Substitutions in an antibody Fv against bacterial ribosomal protein uS15

The starting design is an antibody Fv that sits against a mostly helical face of uS15, a protein of the bacterial small ribosomal subunit, with its heavy chain making most of the contacts. Nothing here has been tested at the bench: the structures and all effects on binding are a model's predictions.

Target sequence: MSLTAETKKEVFKKHNSKEADTGTAEGQIALFTAKIAEITEHLKANKKDLASQRALVLIVGRRRRLLKYLHSKDIERYRAIIKKLNLRK

Starting design: VH: EVQLVESGGGLVQPGGSLRLSCAASGFAFIEHSIHWVRQAPGKGLEWVASIRVYSGKTYYADSVKGRFTISADTSKNTAYLQMNSLRAEDTAVYYCARDEIILLDGIAFVLDYWGQGTLVTVSS VL: DIQMTQSPSSLSASVGDRVTITCRASQSIDRYLAWYQQKPGKAPKLLIYSASNLQSGVPSRFSGSRSGTDFTLTISSLQPEDFATYYCQQDYNTVWTFGQGTKVEIK

Here is the predicted structure of the unmutated complex.
Amino acid sequence: MSLTAETKKEVFKKHNSKEADTGTAEGQIALFTAKIAEITEHLKANKKDLASQRALVLIVGRRRRLLKYLHSKDIERYRAIIKKLNLRK
Amino acid sequence: EVQLVESGGGLVQPGGSLRLSCAASGFAFIEHSIHWVRQAPGKGLEWVASIRVYSGKTYYADSVKGRFTISADTSKNTAYLQMNSLRAEDTAVYYCARDEIILLDGIAFVLDYWGQGTLVTVSS
Amino acid sequence: DIQMTQSPSSLSASVGDRVTITCRASQSIDRYLAWYQQKPGKAPKLLIYSASNLQSGVPSRFSGSRSGTDFTLTISSLQPEDFATYYCQQDYNTVWTFGQGTKVEIK
Repeated sequence: MSLTAETKKEVFKKHNSKEADTGTAEGQIALFTAKIAEITEHLKANKKDLASQRALVLIVGRRRRLLKYLHSKDIERYRAIIKKLNLRK
Repeated sequence: EVQLVESGGGLVQPGGSLRLSCAASGFAFIEHSIHWVRQAPGKGLEWVASIRVYSGKTYYADSVKGRFTISADTSKNTAYLQMNSLRAEDTAVYYCARDEIILLDGIAFVLDYWGQGTLVTVSS
Repeated sequence: DIQMTQSPSSLSASVGDRVTITCRASQSIDRYLAWYQQKPGKAPKLLIYSASNLQSGVPSRFSGSRSGTDFTLTISSLQPEDFATYYCQQDYNTVWTFGQGTKVEIK
């Protein structure tokens, strides 16, 4: 199952309600969060899909690195996105 | 920290309705499924329903199909169980639980965090 | 629905005993079985996932195994804190089911 335009729009609304801007760290983190959710749901029905398992590991790593970058660059933006997306610290 | 807090339990007459809430915090709600699991007094665990938060897909045990509806509100990080046409046998403590994907040596989906439970009593 | 049949329904044991609990699935569920521990008045706690993998923070005296559709939880040397009810649960499909539980009591 791929990320739908409606789901992408809803994720951007939660983070960035009037913008379709994926150029910010926050926008990228939100897109990774939606993609993680999509791949996780796919794997629940397709537990032997090794390619999707590898993709999930990679995207989780990408989000973690971007969160680390934001944390080091601007702690208040980091705290805001963590709170908005309800992510683990 | 991950938290799940159930609310909305109480006493209701047979045929009545009740809505349970499961307020979630400390994790990316959209990434998970939320499950309801009930336990009648002195009895074992019975899985009731789940919702995949991302898509809104829902699944139900045969014992509750047509009477219970699970839903989720991502803006509030809250799942709900709407219980209609309640029967005496629905009397139980209702737990909400998060499933989590584990990617070590293959995959698994587990109920790694549970709420404290909320009691529903269906009695005349 | 996939039925999960636990045996025994209860057992009595002494501290230090080896305890074995069995769960049988009504059809093949591959390795998609978890074990939970529940103490009175508390929510269940995950012990084992994927039949044999120990959850983080769970003591190594707990182990799980699989032979076909038969799954076993073993406590190698029972401790006072292990007196509880144990449930197996299949996560093979989208409709999950629990076994009826096994109560482990002090002898």

Binder residues carry HC or LC for heavy or light chain, and residues without a prefix belong to the target. Numbering runs sequentially along each chain, not by an antibody scheme.

In CDR-H1, HC G26, HC F27 and HC A28 hydrogen bond through the backbone to N86, in a loop near the target's C-terminus, while HC E31 pairs with R63. CDR-H2 lies along the helix bearing A37, E38 and E41. CDR-H3 sets HC D99 against K44 and spreads hydrophobic side chains over T40, L43, K47, Q53 and L56. The light chain meets K47. Each candidate is made from, and compared with, the current lead, which begins as this design.

HC D99S, in CDR-H3, comes out far behind in the prediction. The aspartate forms a salt bridge with K44, and serine is both shorter and uncharged. The model cannot place this candidate reliably, so its contacts are unknown, but the likely lesson is that K44 needs an acidic partner.

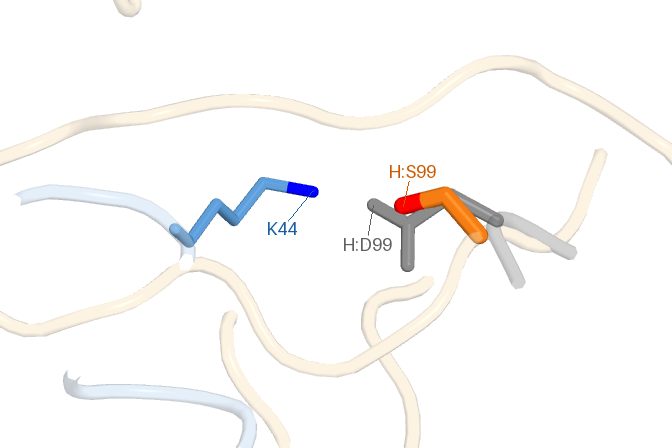
HC D99S near K44, with the variant overlaid on the earlier pose; in the close-ups the old side chain is gray, the new one orange and target residues blue. Each close-up shows one of several predicted models, with close polar atoms joined by dashes; the discussion ignores those that don't recur across predictions.

HC I101V, in the same loop, ranks better. Isoleucine touches T40, L43 and L56, whereas valine, one carbon smaller, keeps only T40. An unfavorable approach between the positive charges of HC R98 and R88 also disappears. The smaller side chain may let the Fv settle more comfortably, since extra packing does not account for the gain. This candidate becomes the current lead.

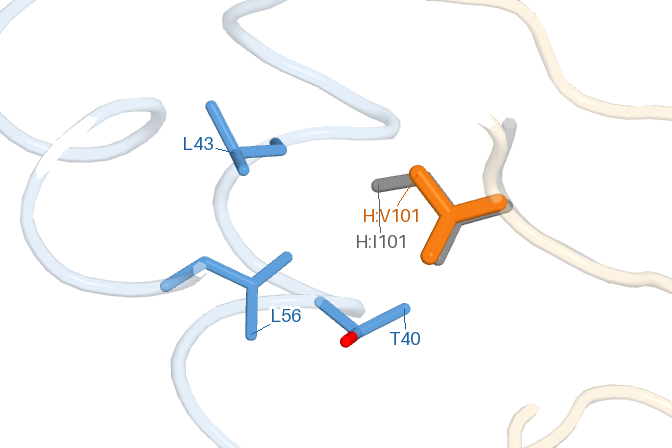
HC I101V with target residues T40, L43 and L56.

With HC E31L in CDR-H1, the modelled interaction gets much weaker. Glutamate rests against T33, I36 and A37 and forms the salt bridge to R63. Leucine keeps T33 and A37 but loses I36 and the charge pair. The Fv shifts, parting HC I30 from A37 and HC Y54 from E41. Hydrophobic contact apparently cannot make up for the missing carboxylate.

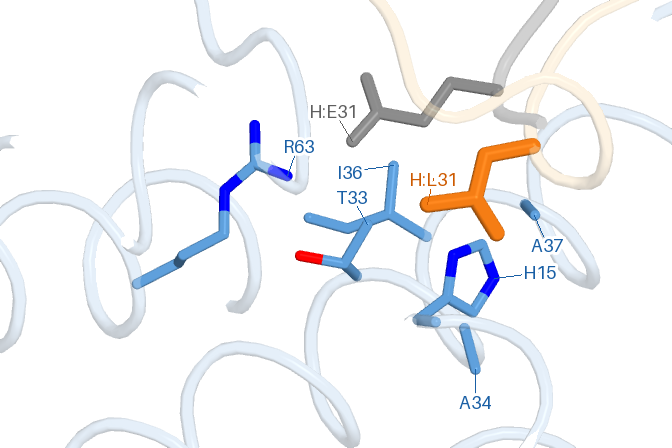
HC E31L with target residues H15, T33, A34, I36, A37 and R63.

HC S55K, in CDR-H2, has a strongly negative predicted effect. Serine hydrogen bonds to E41 through both side chain and backbone. A lysine beside a glutamate sounds attractive, but here it only leans on E41, with no salt bridge and no hydrogen bond. HC Y54 also loses its bond to E41 and HC E31 leaves A37, and new contacts from HC R52 and HC F109 to T40 do not compensate.

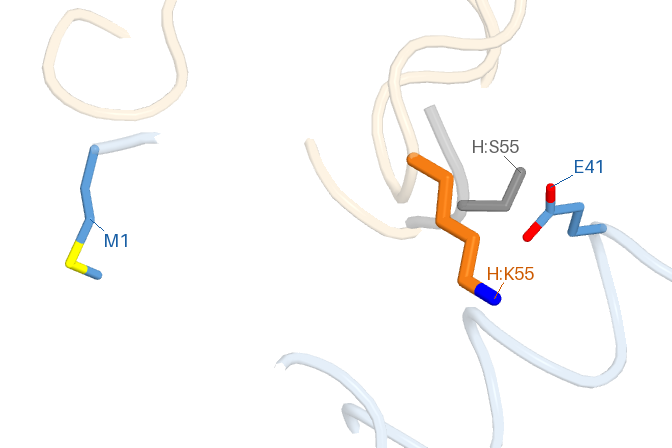
HC S55K with target residues M1 and E41.

LC N93E, in CDR-L3, leaves the ranking essentially unchanged. Neither asparagine nor glutamate makes lasting contact with the target, so the added charge has no evident partner. The substitution is predicted to be tolerated, but it is not carried forward.

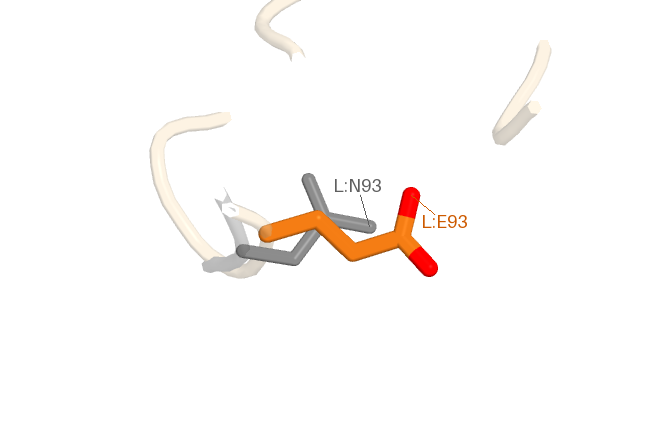
LC N93E, with no target residue close enough to draw.

HC V101N is predicted to be very damaging. It replaces the valine lying against T40 with a polar amide, and the model no longer finds a dependable binding arrangement. An amide tucked in here would probably give up its hydrogen bonds to water without getting good replacements.

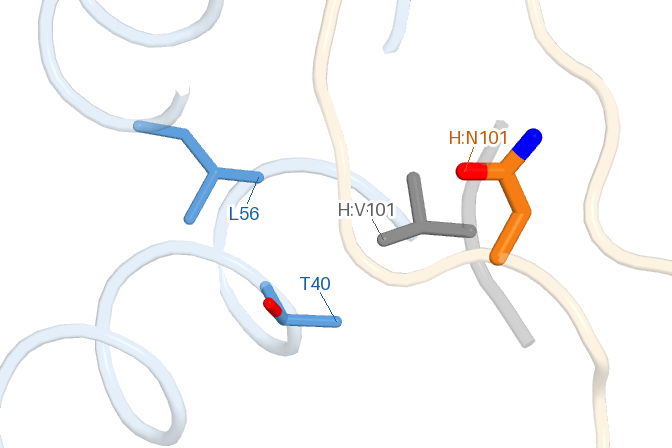
HC V101N with T40 and L56, the variant overlaid on the earlier pose.

HC G106S, in CDR-H3, ranks worse. Glycine and serine both just graze Q53, so the hydroxyl gains nothing, and elsewhere HC R52 loses contact with K44. The local contacts do not explain the drop, though the loop may rely on glycine's backbone freedom.

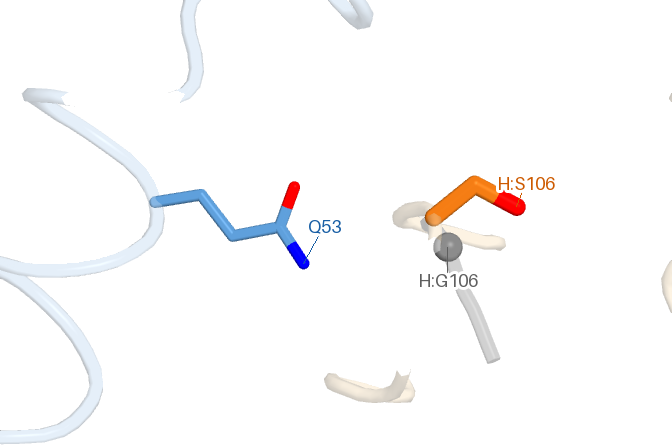
HC G106S beside target residue Q53.

For HC S55V, the modelled interaction gets weaker. Valine cannot donate a side-chain hydrogen bond and only brushes E41. The Fv moves: HC A28 and HC E31 reach L87 and HC S33 bonds to K44, but HC F27 and HC A28 give up backbone bonds to N86, and HC I30 leaves A37. As with lysine, losing the serine's hold on E41 comes with changes well beyond its own loop.

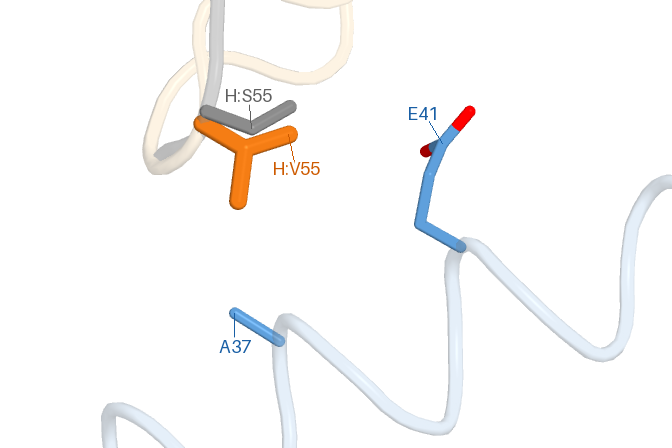
HC S55V with A37 and E41, the old binder overlaid on the new pose.

HC S55N comes out far behind in the prediction. Asparagine can form hydrogen bonds in principle, yet here it hardly meets E41. The pose changes, adding contacts to L87 and T40 while HC I30 and HC E31 lose A37 and HC R52 loses K44. Taken with lysine and valine, this suggests that polarity alone is not enough, and that serine's small size and the placement of its hydroxyl are what suit E41.

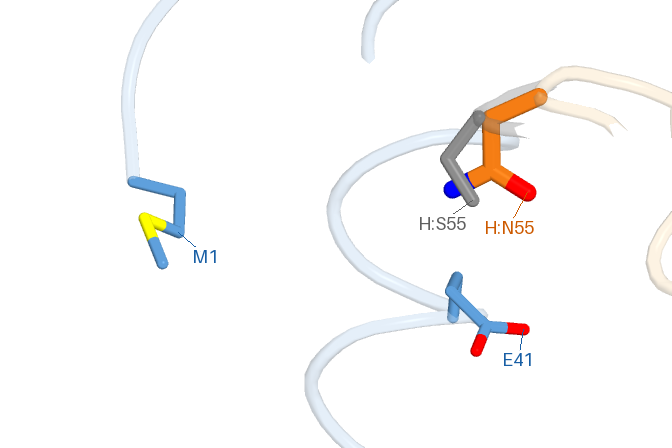
HC S55N with target residues M1 and E41.

HC A28V, in CDR-H1, is predicted to be advantageous. Alanine contributes a backbone-to-backbone hydrogen bond with N86. Valine gives that up and nestles against L85 and L87, the leucines on either side. N86 stays engaged, with a new backbone bond from framework residue HC A24 and a backbone-to-backbone bond from HC G26, and HC I30 gains T33. The branched side chain seems to cover hydrophobic surface that alanine is too short to use. The current lead now carries HC A28V/I101V.

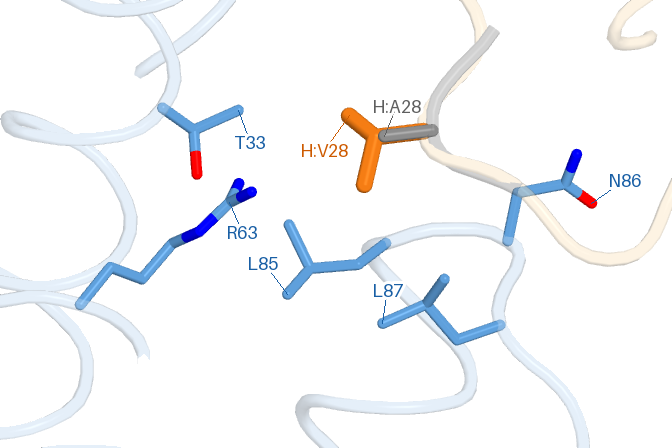
HC A28V with target residues T33, R63, L85, N86 and L87.

HC G56Q, in CDR-H2, ranks much worse. Neither residue has a persistent target contact, yet the Fv shifts. HC F109 picks up T40, while HC A24, HC G26 and HC F27 lose backbone bonds to N86. No direct contact explains this. Glycine may permit a turn that glutamine strains, disturbing how the whole Fv sits.

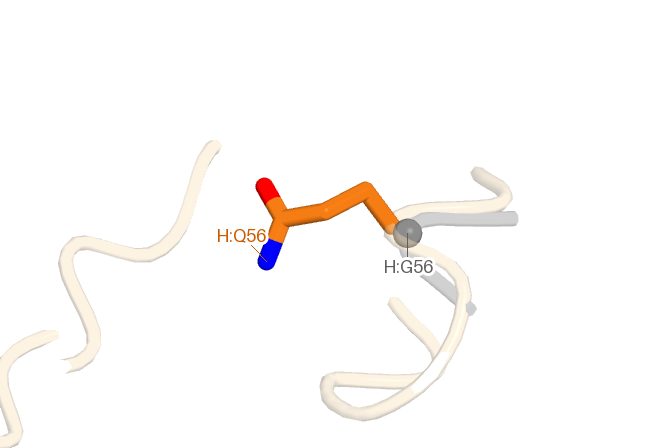
HC G56Q, with no target residue close enough to draw.

The predicted effect of HC V101T is strongly negative. Threonine has nearly valine's shape, with a hydroxyl in place of one methyl, but it only skims T40 and L56. HC A24 and HC N77 lose their hydrogen bonds to N86, and HC Y54 loses A34. Because size hardly changes, polarity is the likely problem, which agrees with the asparagine result.

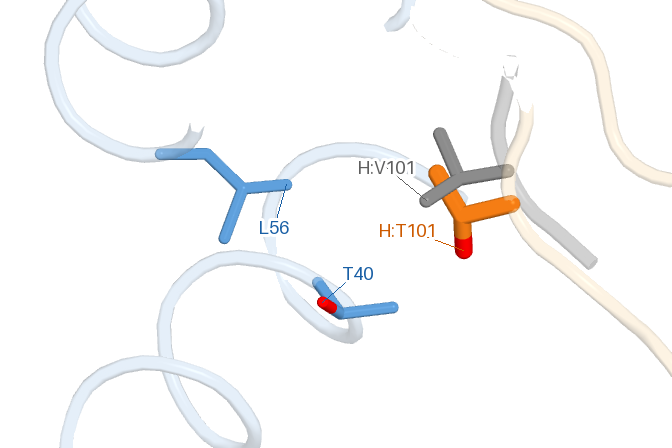
HC V101T with target residues T40 and L56.

HC I107Y, in CDR-H3, makes the modelled interaction far weaker. Isoleucine fits among L43, K47 and Q53, while tyrosine keeps L43 and Q53 but loses K47. The Fv is displaced, separating HC I30 from T33, HC R52 from K44 and HC Y54 from A34. The long, flat ring is probably a poor match for a spot that suits a compact aliphatic group.

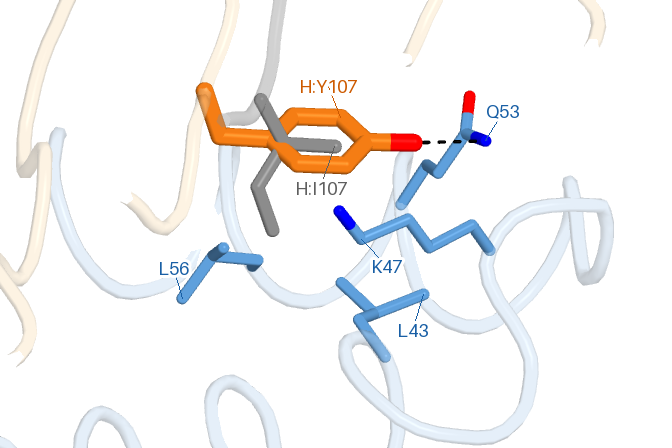
HC I107Y with L43, K47, Q53 and L56, the old binder overlaid on the new pose.

HC E31A ranks far worse. In the current lead, the glutamate touches I36 and A37 and pairs with R63. With alanine, the model gives no trustworthy placement. A large and a small nonpolar replacement have now both fared badly, pointing to the charge pair as the important feature.

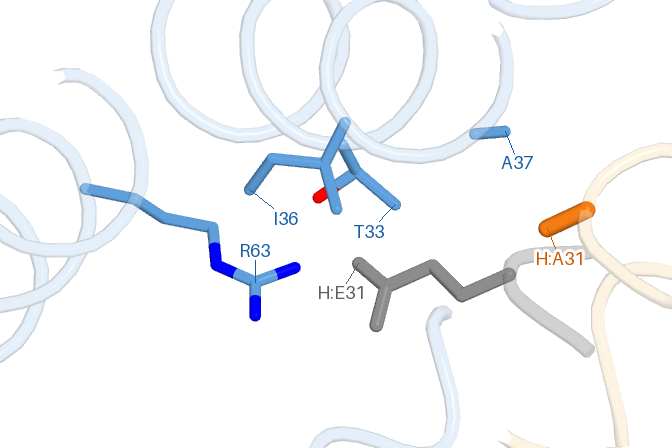
HC E31A with target residues T33, I36, A37 and R63.

HC Y54K, in CDR-H2, is predicted to be highly damaging. Tyrosine lies across A34, A37, E38 and E41 and makes a backbone hydrogen bond to E41. Lysine offers a positive charge to those glutamates, but the resulting pose is too uncertain to read. The broad ring, covering helix surface left open by the two alanines, is presumably worth more than charge matching.

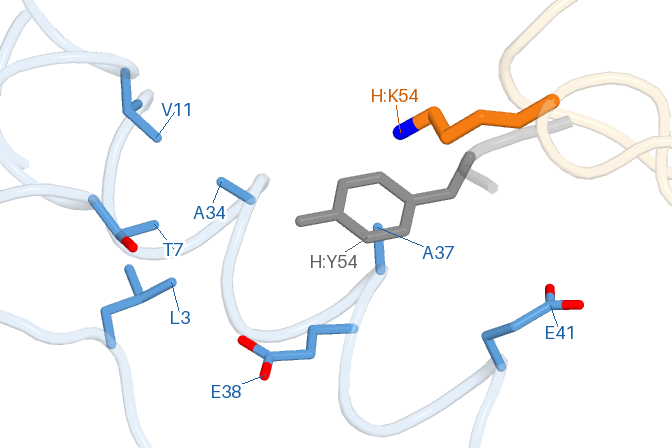
HC Y54K with target residues L3, T7, V11, A34, A37, E38 and E41.

LC Y92W, in CDR-L3, comes out behind in the prediction. Tryptophan retains the backbone hydrogen bond to K47 and adds packing against K47 and K48, but the Fv moves. Although new contacts form with N86, L87 and T40, HC A24, HC G26 and HC F27 lose backbone bonds to N86. A local gain at one edge of the interface seems to be paid for at the other.

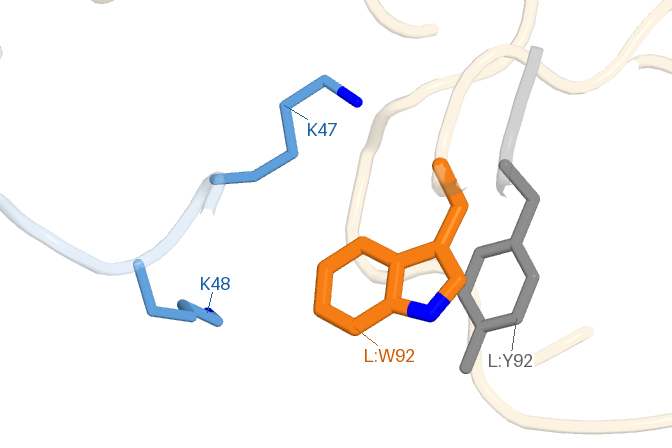
LC Y92W with target residues K47 and K48.

The best design overall is HC A28V/I101V, with the light chain unchanged. It ranks far better than the starting design, and its interface is predicted with confidence.

Final design: VH: EVQLVESGGGLVQPGGSLRLSCAASGFVFIEHSIHWVRQAPGKGLEWVASIRVYSGKTYYADSVKGRFTISADTSKNTAYLQMNSLRAEDTAVYYCARDEVILLDGIAFVLDYWGQGTLVTVSS VL: DIQMTQSPSSLSASVGDRVTITCRASQSIDRYLAWYQQKPGKAPKLLIYSASNLQSGVPSRFSGSRSGTDFTLTISSLQPEDFATYYCQQDYNTVWTFGQGTKVEIK

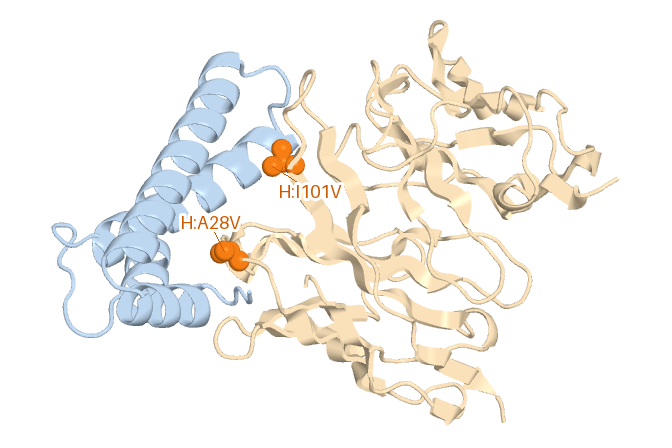
The final complex, with the target pale blue, the binder pale orange and the side chains that differ from the start as orange spheres.

The predictions favor a binder that holds the target's central helix while staying anchored to the loop around N86. They call for acidic side chains at HC 31 and HC 99 to meet R63 and K44, serine at HC 55 to hydrogen bond with E41, and tyrosine at HC 54 to cover the helix from A34 to E41. The favored hydrophobic residues are compact: valine at HC 28 against L85 and L87, valine at HC 101 against T40, and isoleucine at HC 107 among L43, K47 and Q53. HC L103 and HC F109 extend that packing, and the light chain holds K47 and K48, with LC D30 pairing with K48, though those three binder residues were never varied.

The same predictions argue against removing either heavy-chain salt bridge, putting a polar side chain at HC 101, enlarging the ring at LC 92 or adding one at HC 107, and replacing the glycines at HC 56 and HC 106. Lysine at HC 54 or HC 55 is disfavored despite the nearby glutamates. On this target, an added contact looks worthwhile only when the rest of the Fv stays well seated.